User: The target is opine dehydrogenase from Synergistales, possibly a single domain of it: MIVHCAAVLLNIGRIESTQGDFRFYCDGVTPTVGKLQELMDSERVAVGKAYGMNLERATEWVKKTYPVQGNSMHELLSKNPIYAGHGADAPKQVRHRYITEDVPNLLVPVVSFARAAGVETPIIDSVITLLSSLTDEDYLETGRNFSCLGLQGLGAQEVLNFVNCGERR
The starting binder is a nanobody, numbered sequentially rather than by an antibody scheme: EVQLVESGGGLVQAGGSLRLFCAASGFTVSDYLMAWLRQAPGKRREWVALIFVTGKKRYADSVKDRFTISRDNAKNTVSLQMNSLKPEDTAIYFCARLIPGRRALWGQGTQVTVSS

In silico complex, binder last:
Amino acid sequence: MIVHCAAVLLNIGRIESTQGDFRFYCDGVTPTVGKLQELMDSERVAVGKAYGMNLERATEWVKKTYPVQGNSMHELLSKNPIYAGHGADAPKQVRHRYITEDVPNLLVPVVSFARAAGVETPIIDSVITLLSSLTDEDYLETGRNFSCLGLQGLGAQEVLNFVNCGERR
Amino acid sequence: EVQLVESGGGLVQAGGSLRLFCAASGFTVSDYLMAWLRQAPGKRREWVALIFVTGKKRYADSVKDRFTISRDNAKNTVSLQMNSLKPEDTAIYFCARLIPGRRALWGQGTQVTVSS
């Protein structure tokens, strides 16, 4: 899921000041943090639709995966008793796999698919920019963009034509 | 639970043909963007062919007119017909399911070796 990095971003100060001594979901996914996760997920779903895929929303995935009820990421994650245990502690530091793996491997590909399809992802773009700047990495360059997937020859207009028209070589 | 298994690789002489198969379980292949990719020794993984949800297909320039991607929705498989094989086609071939915002699902890969 692409939602871990939002919780890290909006809890960076807490991660550093407590060395991750808080519950990542129960304490870290407040209503406003959950809203960022939902905005990002809506952009991801819109990208999927541009490619003919009806992607499952993060809220629906959590409800299918865990015995929890709720209408928001906040409710589903912060009230989930499975995340109340010791193994749900927050990252000890900002340079954690929820950023160093998830941004380049999950978020950057969404942006690559979006740009090829002419879909705007301003929230995801902003999250990538902030986290890249805060970790001194260029995740758009090093991530799983179209060049890393080998799709660099496909422009946004060519992909849209391909989806809407007959097969091309 | 969800899985891709590639098969059909082997040793073939230049100019020959092979057909690769990718069997999917735990999901329906026609609901997703499916791809064949390959990785030769010492090289980056590169895409070879894509089949879109609509059934439209796209090929890398290096393989177009020689390779054909297909899917069989009744068998829930994706295949790659490879004709006029060249030594530079030697690689491990991977089937993948690509979903924006999810980790790509990969098979274990199947080795294709083209001898001159």
How does it sit?

Advisor: Every structure and binding effect here comes from computer prediction, not measurement. The binder's CDR2 lays Phe52 against target Tyr51, Phe162 and Val163, while its Arg58 forms a salt bridge with target Glu158. In CDR3, Pro100 nestles among target Val47, Met53, Leu55 and Phe113. CDR1's Tyr32 meets target Met53, and framework Trp47 covers target Gly150 and Leu151.

User: What is the net effect on binding of p.Phe52Trp?

Advisor: A large predicted loss. The binder's Phe52 fits against target Tyr51, Phe162 and Val163, but with tryptophan no reliable pose emerges. Both side chains are aromatic, so the indole's extra bulk may be the problem.

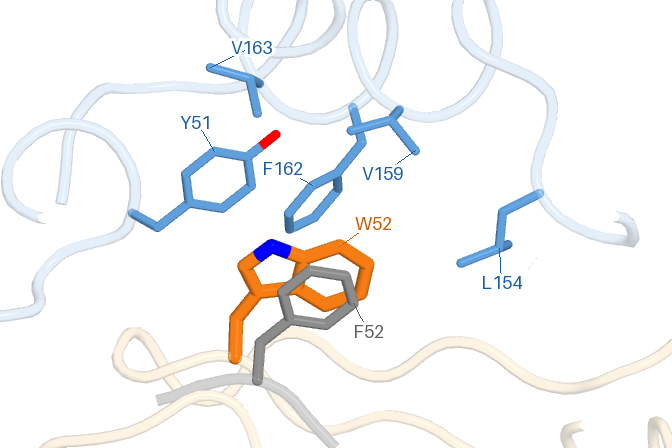
The p.Phe52Trp site with target Tyr51, Phe162 and Val163, showing the old side chain in gray, the new in orange and target residues in blue. Throughout, dashed lines are the polar contacts of just the one model drawn; the text counts only contacts that most of the models share.

User: Is p.Val53Gln/p.Lys56Val/p.Arg103Ser predicted to improve on the incumbent, the best design so far?

Advisor: No, it is a long step backward. Binder Val53 rests on target Gly52, Lys56 lies along target Phe162 and Gly166, and Arg103 grazes the target around Asn105. The mutant has no convincing placement, and no single substitution can be blamed.

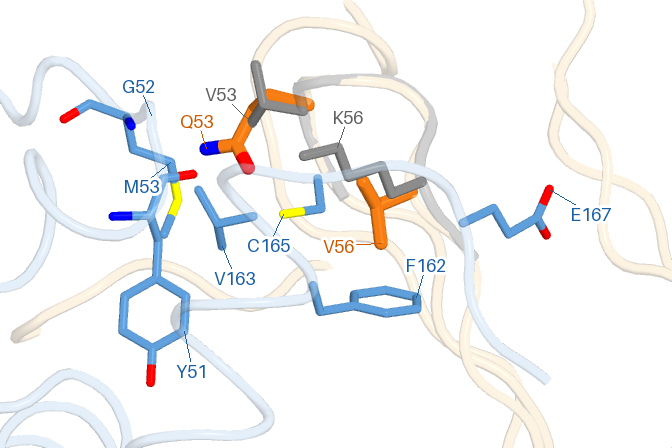
Substitutions p.Val53Gln/p.Lys56Val overlaid on the earlier pose, with target Gly52 and Phe162.

User: Is p.Asp31Val/p.Tyr59Trp/p.Ile99Val expected to keep, gain or lose binding?

Advisor: It is likely to lose binding. Of these binder residues, only Ile99 has a substantial contact, with target Leu55; Asp31 brushes target Met53, and Tyr59 has no consistent partner. Shorter valine might loosen the Leu55 contact, but the mutant's pose is uncertain and its substitutions are inseparable.

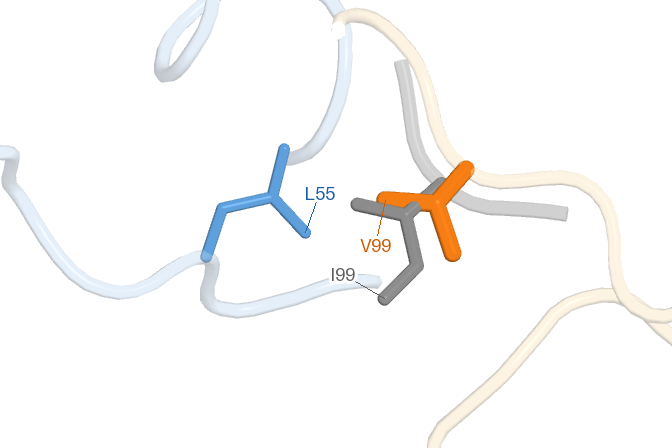
Substitution p.Ile99Val beside target Leu55.

User: Would p.Phe52Ile/p.Gly101Gln/p.Arg102Met be worth keeping?

Advisor: No, predicted binding falls steeply. The binder gives up the ring that meets target Tyr51 and Phe162, gains a side chain where Gly101 skims target Leu106 and Val110, and loses the charge of Arg102, which hardly reaches the target. No dependable pose results, and any of these changes could contribute.

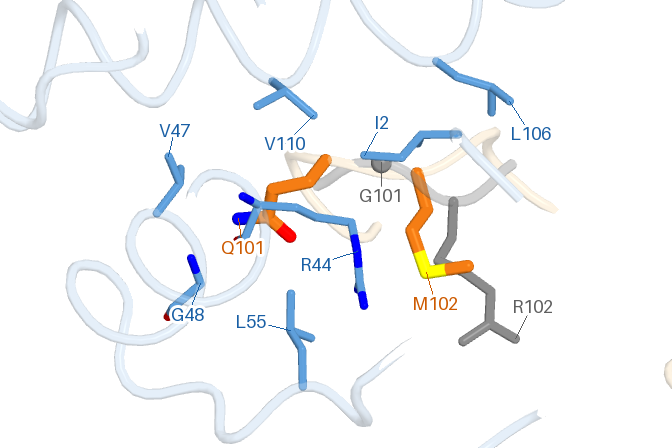
Substitutions p.Gly101Gln/p.Arg102Met with target Arg44, Leu106 and Val110.

User: Is p.Leu98Phe predicted to strengthen or weaken binding?

Advisor: To strengthen it. In CDR3, Leu98 only brushes target Met53 and Phe113, whereas phenylalanine settles against target Phe113, Leu149 and Leu151. The broader ring seems to fill a hydrophobic space that leucine leaves partly empty. This mutant becomes the incumbent.

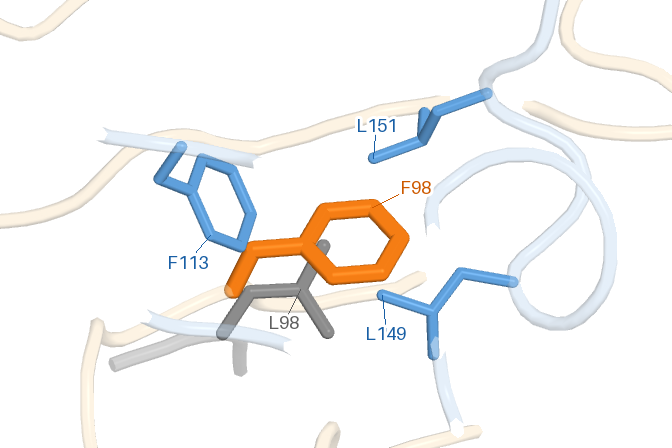
Substitution p.Leu98Phe with target Phe113, Leu149 and Leu151.

User: Would the binder do better or worse after p.Arg58Lys?

Advisor: Neither; predicted binding is similar. In the incumbent, Arg58 makes only glancing contact with target Glu158 and Phe162. Lysine lies against both and forms a salt bridge with Glu158. That brings no clear benefit, perhaps because surface charge pairs compete with water, so the incumbent stays.

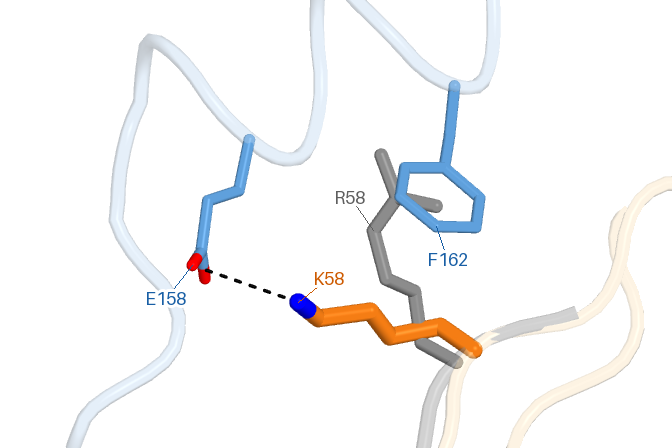
Substitution p.Arg58Lys with target Glu158 and Phe162.

User: What is the net effect of p.Pro100Arg?

Advisor: A heavy predicted loss. Binder Pro100 occupies a nonpolar hollow formed by target Val47, Met53, Leu55 and Phe113, and the arginine mutant finds no trustworthy pose. A long, charged side chain probably suits that hollow poorly, and the loop also loses proline's rigidity.

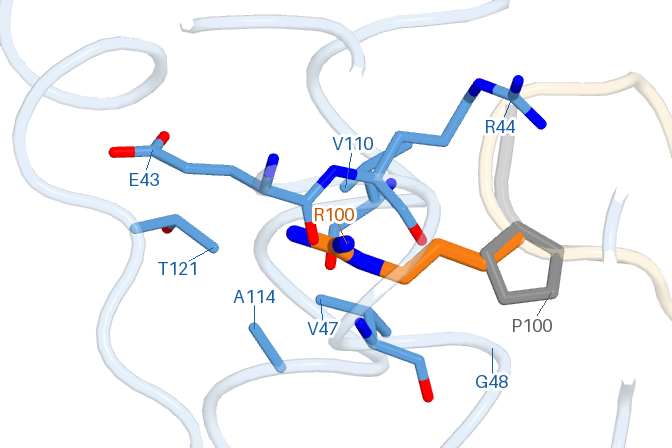
Substitution p.Pro100Arg overlaid on the earlier pose, with target Arg44, Val47 and Val110.

User: Is p.Pro100Glu predicted to be an improvement?

Advisor: No, it is far worse. Proline's snug contacts with target Val47 and Phe113 again give way to an uncertain pose. Since both charges fare badly, the likely trouble is burying any charge here, losing the compact ring, or both.

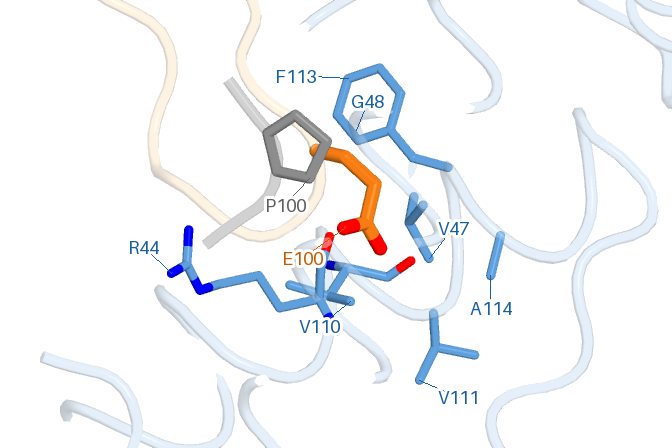
Substitution p.Pro100Glu overlaid on the earlier pose, with target Arg44, Val47 and Phe113.

User: Should p.Gly101Gln alone keep, gain or lose binding?

Advisor: It is expected to lose a great deal. Binder Gly101 passes lightly over target Ile2, Arg44, Leu106 and Val110, and glutamine leaves no credible pose. There may be no room for its side chain, or the loop may need glycine's backbone freedom. This substitution could by itself account for the loss in the earlier mutant containing it.

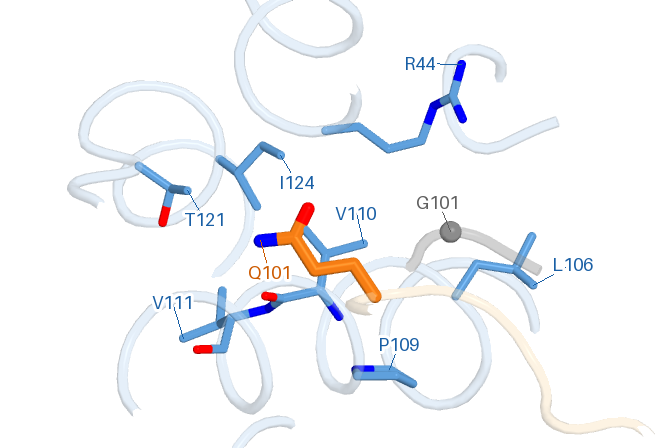
Substitution p.Gly101Gln overlaid on the earlier pose, with target Arg44, Leu106 and Val110.

User: Would p.Thr54Asn/p.Lys56Asn/p.Arg58Lys be worth adopting?

Advisor: Yes, predicted binding improves. In CDR2, Thr54 merely grazes target Phe162 and Lys56 leans on it. Both asparagines hydrogen-bond to that residue's backbone, a job their short amides suit, and Asn56 still leans on it. Binder Lys58 meets target Leu154 and Phe162 and pairs with Glu158. Lysine alone makes little difference, which points to the asparagines or the combination. All three substitutions enter the incumbent.

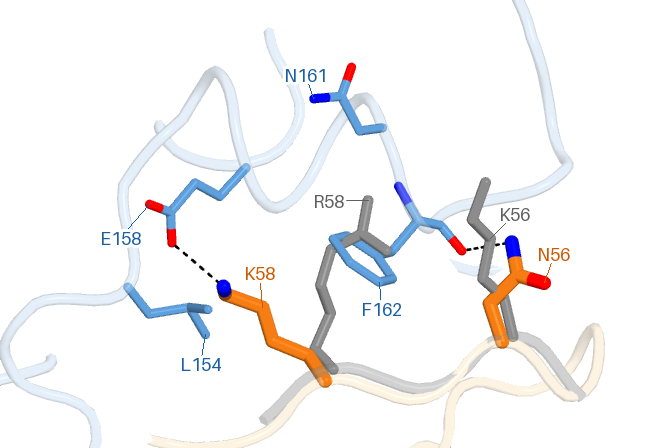
Substitutions p.Lys56Asn/p.Arg58Lys with target Leu154, Glu158 and Phe162.

User: Does p.Lys58Ile/p.Phe98Leu/p.Pro100Val strengthen or weaken binding?

Advisor: It is predicted to weaken it greatly. The binder loses the charge that pairs with target Glu158, the ring against target Phe113, Leu149 and Leu151, and the proline by target Val47. No reliable pose remains. All the replacements are hydrophobic, so that property alone seems insufficient, though their separate costs are unknown.

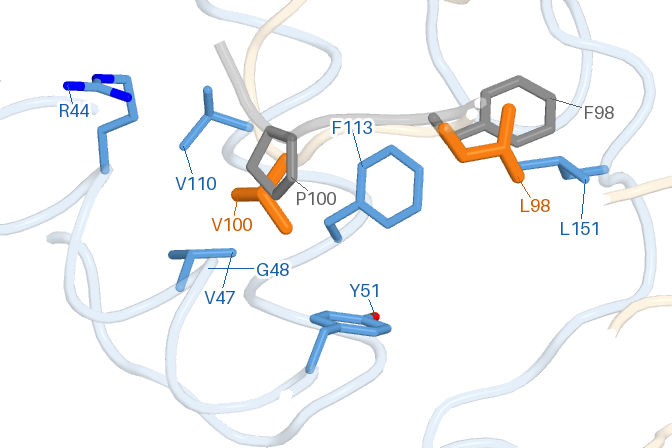
Substitutions p.Phe98Leu/p.Pro100Val overlaid on the earlier pose, with target Val47, Phe113 and Leu151.

User: Would binding be better or worse after p.Gly101Tyr?

Advisor: Much worse, by prediction. Where binder Gly101 slips past target Leu106 and Val110, tyrosine yields no convincing arrangement. An aromatic ring fares as poorly as an amide, consistent with a need for space or flexibility.

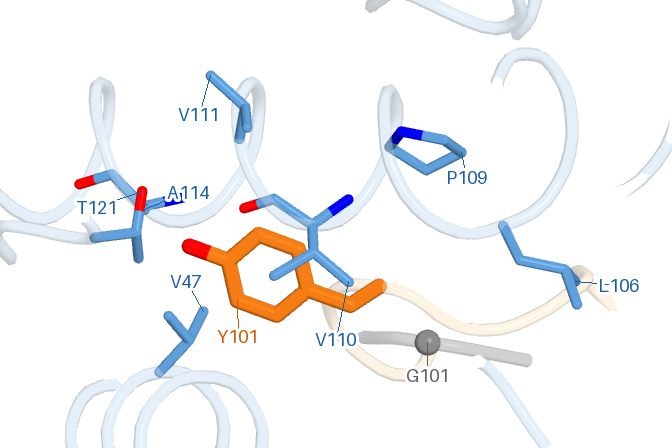
Substitution p.Gly101Tyr overlaid on the earlier pose, with target Leu106, Pro109 and Val110.

User: What is the net effect of p.Arg102Glu?

Advisor: A predicted gain. At this CDR3 position, arginine and glutamate alike only graze target Leu106, so local contacts do not explain it. Elsewhere, binder Leu33 now meets target Tyr51 and the backbone of binder Arg45 hydrogen-bonds to target Gln152, while Lys58 stops lying against target Glu158. The charge reversal may subtly reseat the binder. This mutant is the new incumbent.

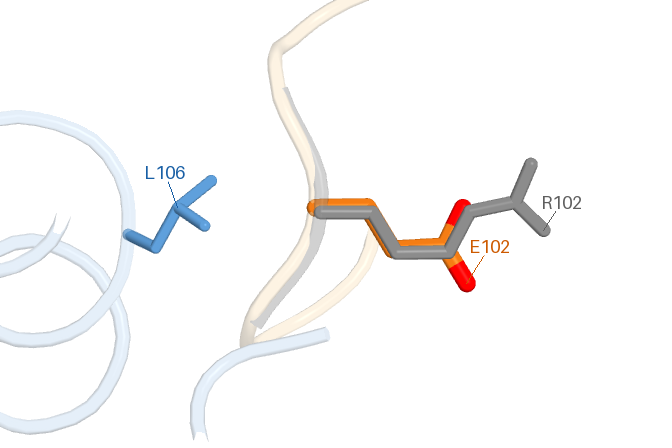
Substitution p.Arg102Glu beside target Leu106.

User: Is p.Gly101Lys predicted to improve on the incumbent?

Advisor: No, it is a major setback. The binder adopts a different pose, with Lys101 just brushing target Asn164, away from glycine's neighbours Leu106 and Val110. The original arrangement apparently cannot accommodate lysine either.

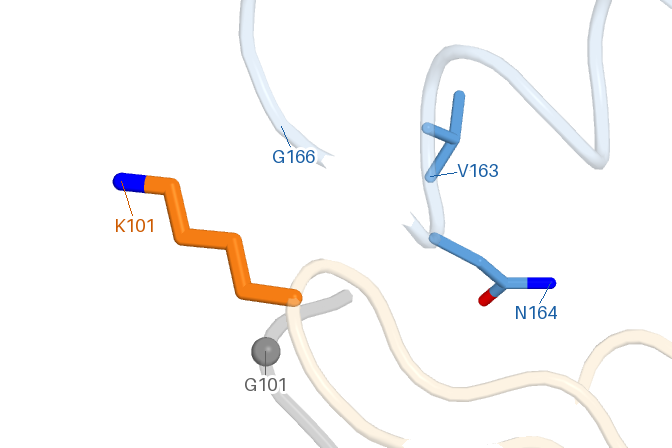
Substitution p.Gly101Lys with target Val163, Asn164 and Gly166, the earlier binder overlaid on the new pose.

User: Is p.Asn54Thr/p.Lys57Ile/p.Phe98Leu expected to keep, gain or lose binding?

Advisor: It is likely to lose much of it. Binder Thr54 lacks asparagine's hydrogen bond to target Phe162, and Ile57 loses lysine's faint touch there. Leu98 holds target Leu151 but lets go of Phe113 and Leu149. Binder Phe52 and Arg103 also slip from target Val159 and Asn105, respectively, although Lys58 returns to target Glu158. The reversions at 54 and 98 are plausible causes, but neither is isolated.

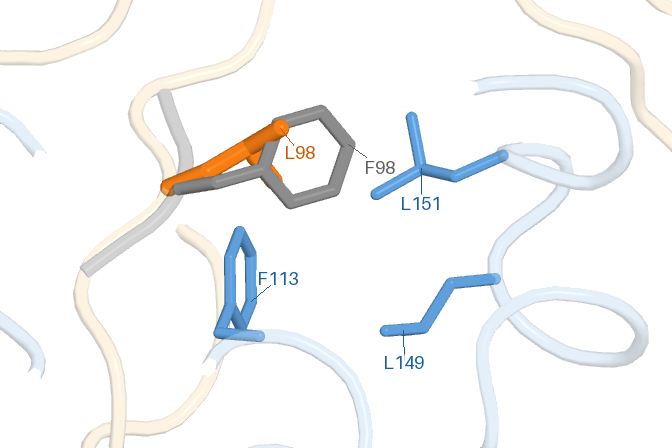
Substitution p.Phe98Leu with target Phe113, Leu149 and Leu151.

User: Would p.Ala104Glu be worth keeping?

Advisor: Not especially; predicted binding hardly changes. Binder Ala104 skims target Leu149, whereas glutamate rests on it and forms a salt bridge with target Arg144. Binder Lys58 regains target Glu158, but Phe52 loses target Val159. These changes may cancel, and the incumbent stays.

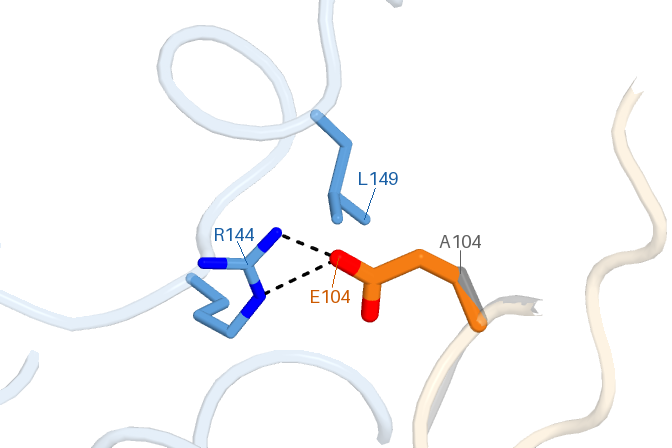
Substitution p.Ala104Glu with target Arg144 and Leu149.

User: Is p.Arg103His predicted to strengthen or weaken binding?

Advisor: To weaken it. Binder Arg103 lies against target Asn105, while the shorter histidine meets target Leu106 instead. Binder Leu33 loses target Tyr51, though Lys58 recovers target Glu158. Arginine's reach or charge may help seat CDR3, and it is retained.

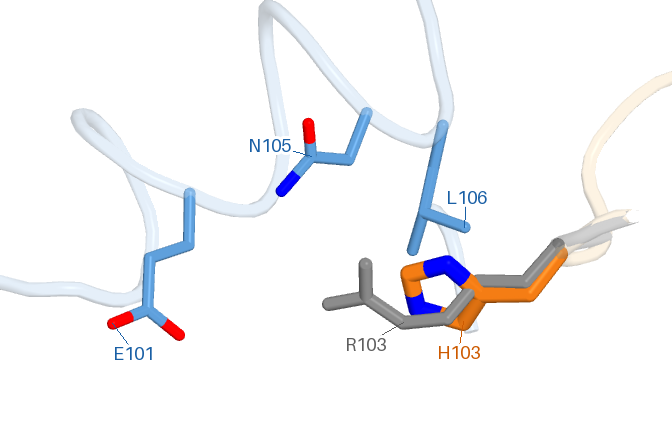
Substitution p.Arg103His with target Glu101, Asn105 and Leu106.

User: Which design is best overall?

Advisor: The one carrying p.Thr54Asn/p.Lys56Asn/p.Arg58Lys/p.Leu98Phe/p.Arg102Glu, which has a confidently modelled interface and is predicted to bind far better than the start: EVQLVESGGGLVQAGGSLRLFCAASGFTVSDYLMAWLRQAPGKRREWVALIFVNGNKKYADSVKDRFTISRDNAKNTVSLQMNSLKPEDTAIYFCARFIPGERALWGQGTQVTVSS

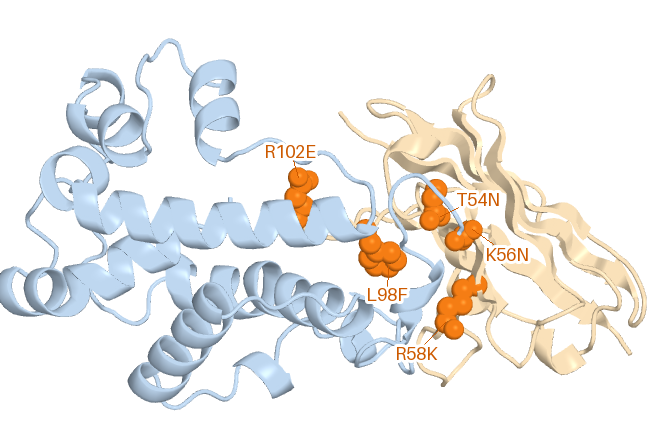
The whole final complex, with the target in pale blue, the binder in pale orange and side chains that differ from the start as orange spheres.

User: What does this target want from a binder?

Advisor: The predictions favor well-fitted nonpolar contacts edged by hydrogen bonds. On the binder, that means Phe52 against target Tyr51, Val159, Phe162 and Val163; Phe98 against target Phe113, Leu149 and Leu151; and compact Pro100 by target Val47, Met53 and Phe113, followed by glycine at 101. Framework Trp47 adds a broad contact with target Gly150, Leu151 and Leu154.

Around that core, they favor binder asparagines at 54 and 56, bonded to the backbone of target Phe162, in combination with Lys58. Glutamate is preferred to arginine at 102, and arginine to histidine at 103.

Avoid tryptophan at binder position 52, either charge at 100, and long or bulky side chains at 101. Nor should a new salt bridge be assumed to help: those to target Glu158 and Arg144, each introduced alone, leave predicted binding about the same.